# Side-chain edits in a minibinder against dihydrofolate reductase

The target was dihydrofolate reductase.

Target sequence: MITFVWAEDENGLIGSKGNLPWHLPADMQFFKKVTLTGDVVMGRKTLESIPNPPLKNRKNIVLTSKHDLDFKEGVICHSKKEIMEEVKHSKKPLHVIGGVSLFKLFIDDVDMLYRTVIHDSFEGETYMPEIDYSEFELIEEEEGTVDVKNKYPHTFQIFKRK

Starting binder sequence: MQYWPLKRKEFNKLLELFLKDREEFKKLFTKYFLKYYGGNGSSYSDEEIEAAYEEFKEYLKEYLQ

Backbone model:
Amino acid sequence: MITFVWAEDENGLIGSKGNLPWHLPADMQFFKKVTLTGDVVMGRKTLESIPNPPLKNRKNIVLTSKHDLDFKEGVICHSKKEIMEEVKHSKKPLHVIGGVSLFKLFIDDVDMLYRTVIHDSFEGETYMPEIDYSEFELIEEEEGTVDVKNKYPHTFQIFKRK
Amino acid sequence: MQYWPLKRKEFNKLLELFLKDREEFKKLFTKYFLKYYGGNGSSYSDEEIEAAYEEFKEYLKEYLQ
Repeated sequence: MITFVWAEDENGLIGSKGNLPWHLPADMQFFKKVTLTGDVVMGRKTLESIPNPPLKNRKNIVLTSKHDLDFKEGVICHSKKEIMEEVKHSKKPLHVIGGVSLFKLFIDDVDMLYRTVIHDSFEGETYMPEIDYSEFELIEEEEGTVDVKNKYPHTFQIFKRK
Repeated sequence: MQYWPLKRKEFNKLLELFLKDREEFKKLFTKYFLKYYGGNGSSYSDEEIEAAYEEFKEYLKEYLQ
């Protein structure tokens, strides 16, 4: 099973200068809860944005064209084929956590979408690739609680491919 | 990505201060938080910054386990 796990603003923005433009601990908790159920796969830039890799208690797979990347705490792959070979005997989901190139690489294979929508607009240059939501069914939706820790209105959504 | 937007050197410095000097830890955290989240159209009240600080302390406690 292949999944996408991400957060976007109301315009589909997912990043600004290598970072999230918002601080939203409830989304950090949702991301952790979902991704702890399986393995994670990410691009090199996404790995570089993590201040203390790896993501703890999860198999970390990194897709890169570079052969000199030193990441002993995880698995380095150079193609989608190598990623699929790495997880072929796994009974766990494979969670695609970004960036844009990783989402594009798996868009035709993804079974489940775990989307957080932040109901606000932020400044940035990195956007989620277009998803044909007509191919997916919304199976779960939960409004997040707004408080002093979580200042932005937000909704957690789970989609399943039809 | 849903992680603290810190460079690795910044994270390591905060971790060192968390263990050595909580007053300086709080000052440095506030500086980095405002560096990454304080900007045009985004402002944080003192109460909101304090809540983020408490959340980061809990994050570090979990990291050190």

All structures and binding effects described here were predicted by computation rather than measured in the laboratory.

## 1. Candidate E55R

E55R was predicted to give a worse binder than the starting design. In the binder's third helix, E55 had rested against target P25 and formed a salt bridge with target K149. The variant could not be placed reliably, but arginine would bring a positive charge near that lysine, making repulsion a plausible cause. The edit was dropped.

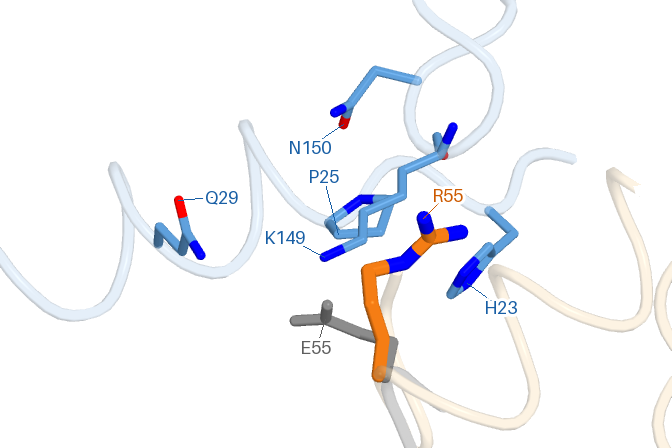
E55R, laid onto the earlier design's pose near target P25 and K149, with the old side chain gray, the new one orange and target residues blue. These views use one predicted model apiece and draw its polar contacts as dashes; the text counts only contacts that most of the models share.

## 2. Candidate Y37I

When Y37I was applied, predicted binding stayed about level. In the second helix, tyrosine had covered target P21, W22 and H23, whereas the smaller isoleucine reached only W22 and H23. Binder G38 gained a backbone hydrogen bond to target P21 and binder N40 bonded to target D120, while binder P5 and E62 lost contacts. These shifts may have cancelled out, and Y37 was retained.

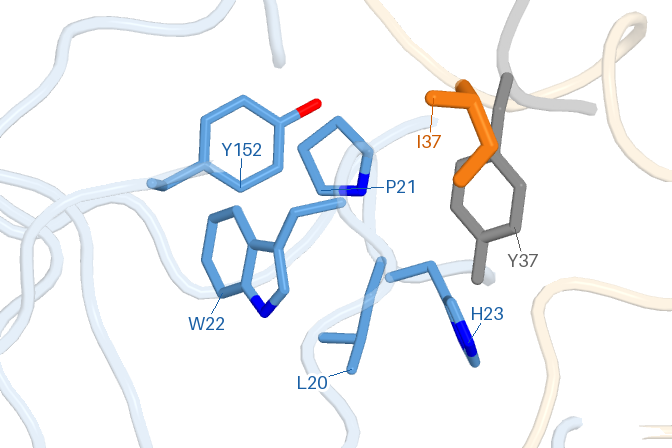
Y37I beside target P21, W22 and H23.

## 3. Candidate Y36H+Y44N

On this prediction, Y36H+Y44N weakened binding. Y36, in the second helix, had only grazed target N19, while Y44, in the following loop, lay against target K151 and hydrogen-bonded to target Y152. No dependable arrangement emerged for the variant. Losing the better-connected ring at position 44 seemed the likelier cause, but the edits were not separated, and neither was kept.

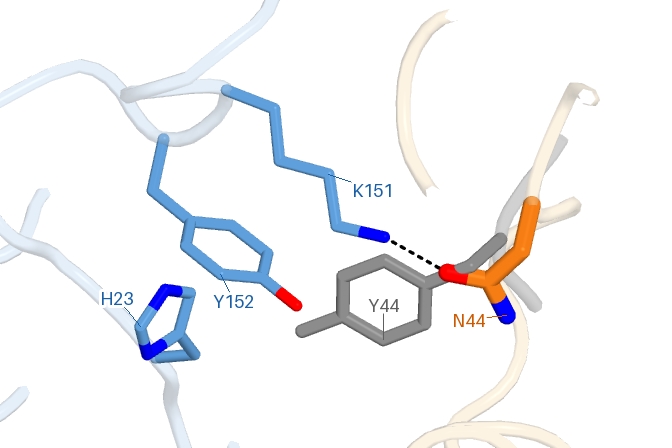
Y44N near target H23, K151 and Y152.

## 4. Candidate A51S

The model suggested that A51S scarcely affected recognition of the target. Alanine in the third helix had fitted against target V148 and K149; the more polar serine met them only lightly, and binder S42 gained a hydrogen bond to target Y152. Serine was presumably small enough to be tolerated, but it was not adopted.

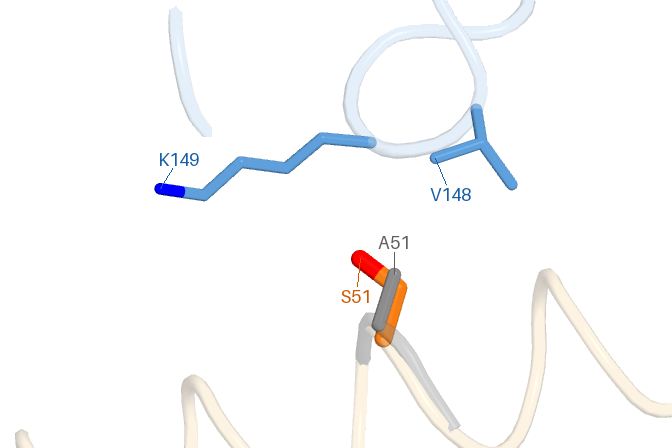
A51S opposite target V148 and K149.

## 5. Candidate Y3L

The binder with Y3L was expected to bind about as avidly as the running best. In the N-terminal loop, Y3 had loosely brushed target L20, M28 and P51, whereas leucine settled against target I50. This hydrophobic contact brought no evident advantage, so the starting design remained the running best.

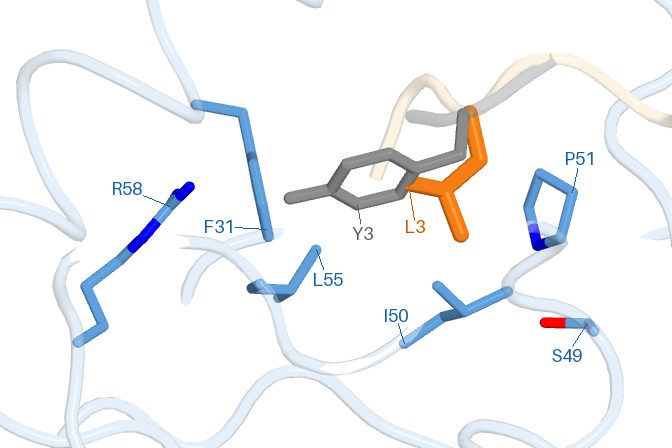
Y3L near target F31, I50, P51 and L55.

## 6. Candidate Y3F+A51M

For Y3F+A51M, the model returned essentially unaltered binding. Without tyrosine's hydroxyl, the ring at position 3 exchanged its loose contacts for a place among the hydrophobic target residues F31, I50 and L55. M51 met target V148 and K149, as alanine had. Either both edits mattered little or their effects opposed each other, and the pair was set aside.

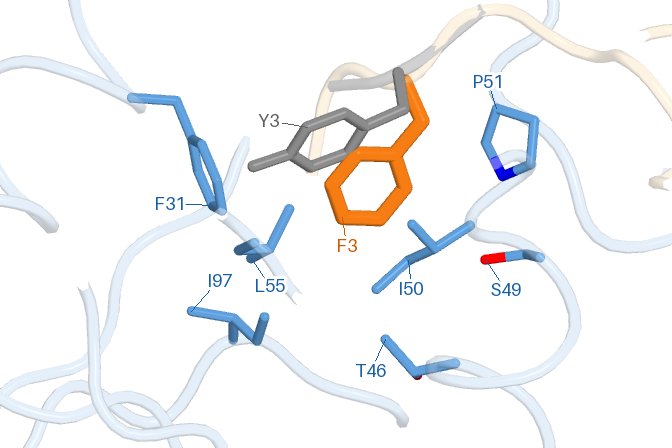
Y3F among target F31, I50 and L55.

## 7. Candidate Y3F+E47L

Y3F+E47L probably made a better binder, according to the prediction. F3 again nestled against target F31, I50 and L55. In the third helix, L47 kept glutamate's contact with target V148, offering a nonpolar partner to a nonpolar residue. Hydrogen bonds also appeared from binder S42 to target Y152 and from binder Y44 to the backbone of target H23. Neither edit could be credited alone, and both entered the new running best.

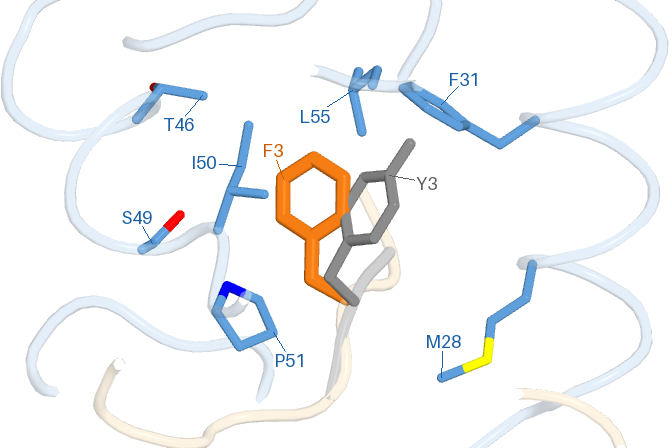
Y3F with target F31, I50 and L55 around it.

## 8. Candidate A51M

When A51M was applied to this new running best, predicted binding went down. Alanine had sat close to target V148 and K149, and the methionine variant had no well-defined placement. The longer side chain may have crowded this spot, although it had been accommodated in candidate 6, where it perhaps masked a gain from Y3F. A51 stayed.

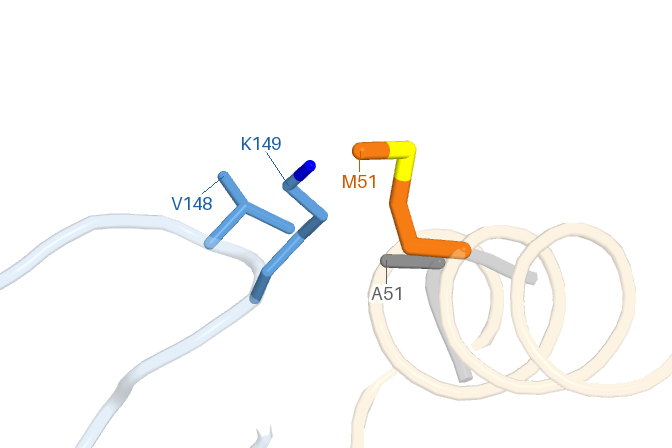
A51M beside target V148 and K149.

## 9. Candidate P5N

P5N made binding stronger on this prediction. Proline in the N-terminal loop had contacted only target N19. Asparagine kept that contact, reached target L20 and hydrogen-bonded to its backbone, which proline, having no donor, could not do. This bond plausibly outweighed the loss of binder Y37's contact with target P21 and binder Y44's bond to target H23. P5N was carried forward.

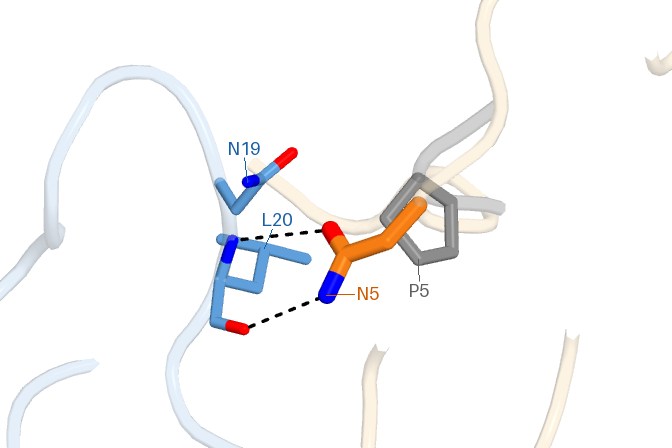
P5N next to target N19 and L20.

## 10. Candidate Q2K

The model suggested that Q2K severely hindered recognition of the target. Q2, in the N-terminal loop, had hydrogen-bonded to target D27 and lain against target M28 and F31. Although lysine might have been expected to pair with the aspartate, the variant's position on the target was left unresolved. Burying a charged amine among nonpolar neighbours may have cost too much, and the edit was rejected.

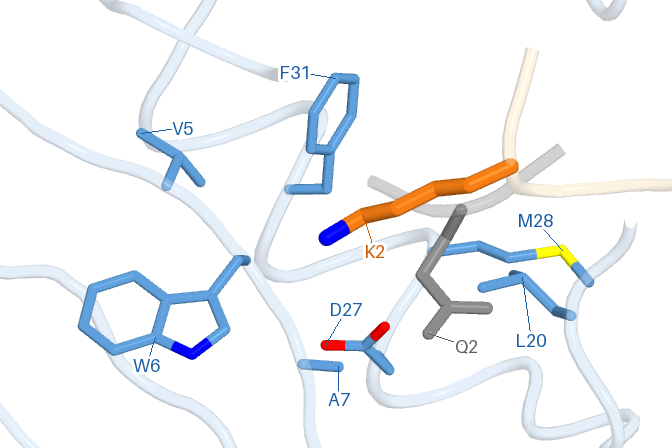
Q2K near target D27, M28 and F31.

## 11. Candidate L47I+E48D

The binder with L47I+E48D was expected to bind far less avidly than the running best. In the third helix, I47 skimmed target V148 just as leucine had. The shorter D48 preserved glutamate's salt bridge with target K151 but no longer reached V148. Binder Y44 gained contacts, yet binder A51 lost target K149 and binder Q2 lost target D27. Isoleucine and aspartate also favor helices less than the residues they replaced, so either could have contributed. Both were discarded.

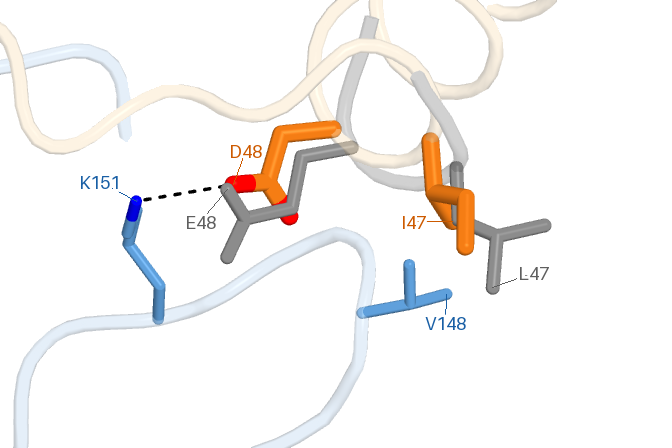
L47I+E48D opposite target V148 and K151.

## 12. Candidate E55F

For E55F, the model returned improved binding. Phenylalanine gave up the salt bridge with target K149, kept the contact with target P25 and extended to target M28 and Q29. Covering this partly hydrophobic stretch of helix was apparently worth more than the charge pair. Together with E55R, this suggested that the site preferred a nonpolar ring to either charge. E55F joined the running best.

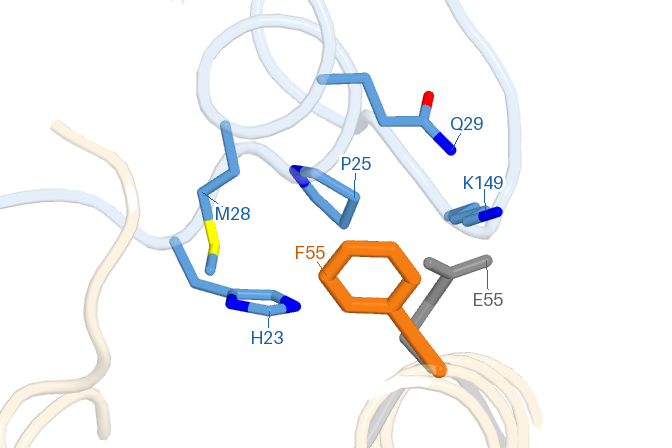
E55F beside target P25, M28, Q29 and K149.

## 13. Candidate F3Y+K13R

F3Y+K13R was probably a neutral change in predicted binding. Restoring the hydroxyl shifted the ring at position 3 from target I50 to target M28, and binder Y59 lost its nonpolar contact with target N52. Position 13, in the first helix, had no persistent partner on the target as either lysine or arginine. The result cast doubt on any strict need for F3, but neither edit was taken up.

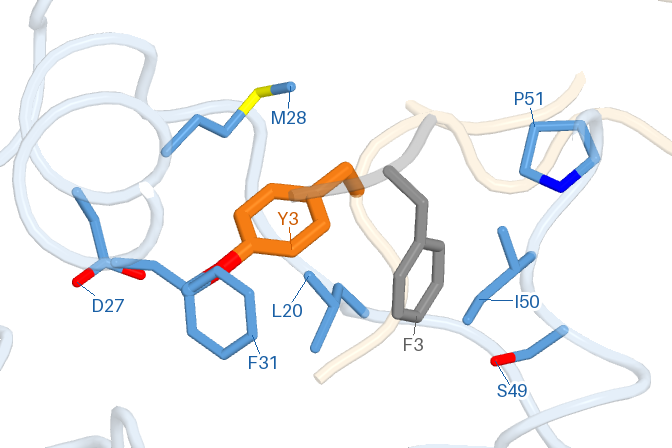
F3Y near target M28, F31 and I50.

## 14. Candidate L6F

When L6F was applied, predicted binding went up. Leucine in the N-terminal loop had leaned on target P51, which phenylalanine only grazed. Binder N5 and Y59 also lost close side-chain contact with target L20 and N52, respectively. The contacts therefore did not explain the gain. L6F was carried forward.

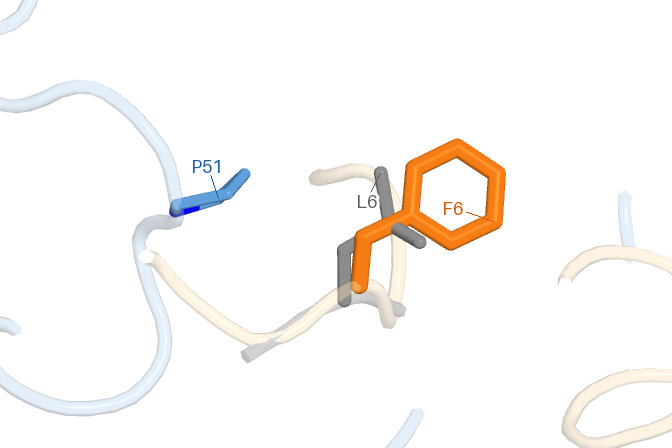
L6F beside target P51.

## 15. Candidate F3R

On this prediction, F3R left binding much the same. F3 had lain among target T46, I50, P51 and L55. Arginine instead ran along target S49 and P51, hydrogen-bonding to the S49 side chain and to the backbones of target G18 and S49. Binder M1 picked up target I50, and binder N5 regained target L20. These contacts seemed to compensate for the lost ring, and F3 remained in place.

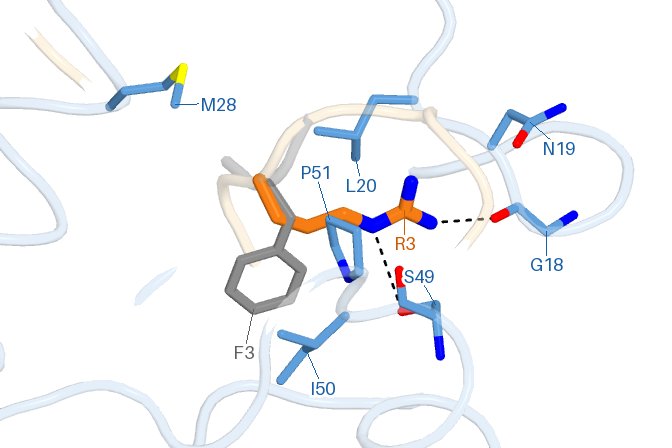
F3R near target G18, S49, I50 and P51.

## 16. Candidate Q2H+Y44F

The model suggested that Q2H+Y44F made little difference to recognition of the target. Q2 had contacted only target M28 in the running best, whereas histidine reached target W6, A7 and F31 and hydrogen-bonded to target D27. F44 stayed against target K151 but, lacking a hydroxyl, lost the bond to target Y152. Binder M1 also met target S49. A gain at one site may have offset a loss at the other, and neither edit was kept.

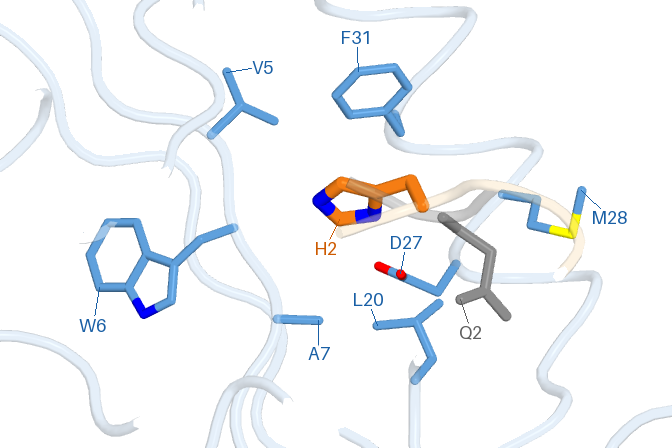
Q2H near target W6, A7, D27 and F31.

## The final design and the preferences of the target

The best design overall was candidate 14, which carried Y3F+P5N+L6F+E47L+E55F. It was predicted to bind far better than the starting design, with a confidently modelled interface.

Final binder sequence: MQFWNFKRKEFNKLLELFLKDREEFKKLFTKYFLKYYGGNGSSYSDLEIEAAYEFFKEYLKEYLQ

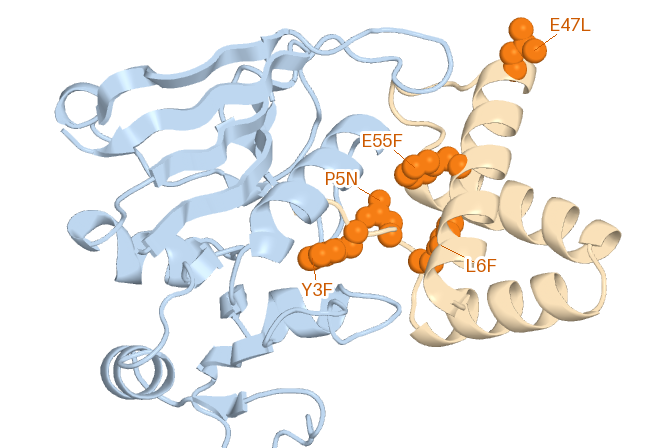
The whole final complex, with the target pale blue, the binder pale orange and the side chains that differ from the start as orange spheres.

Several binder residues persisted at the interface without being tested. M1 met target F31 and I97, while W4 and F33 flanked target H23. R8 bonded to the backbones of target L47 and I50, F11, Y59 and Y63 gathered around target N52, and E62 paired with target K32.

In the binder's N-terminal loop, the predictions favored a hydrogen-bond donor at position 5 for the backbone of target L20, and phenylalanine at position 6 for reasons that remained unclear. Position 2 suited glutamine, and possibly histidine, near target D27 and M28. Position 3 was permissive, accepting hydrophobic contact around target I50 or hydrogen bonding near target S49.

Further along the binder, they favored an aromatic ring at position 55 against target P25 and M28, and a small residue at position 51 facing target V148 and K149. Position 37 accepted an aromatic or aliphatic side chain against target W22 and H23. Evidence from paired edits, which was less direct, supported a ring at position 44 and glutamate at position 48 beside target K151, with leucine at position 47. The predictions argued against lysine at position 2, arginine at position 55, methionine at position 51, and the combinations Y36H+Y44N and L47I+E48D.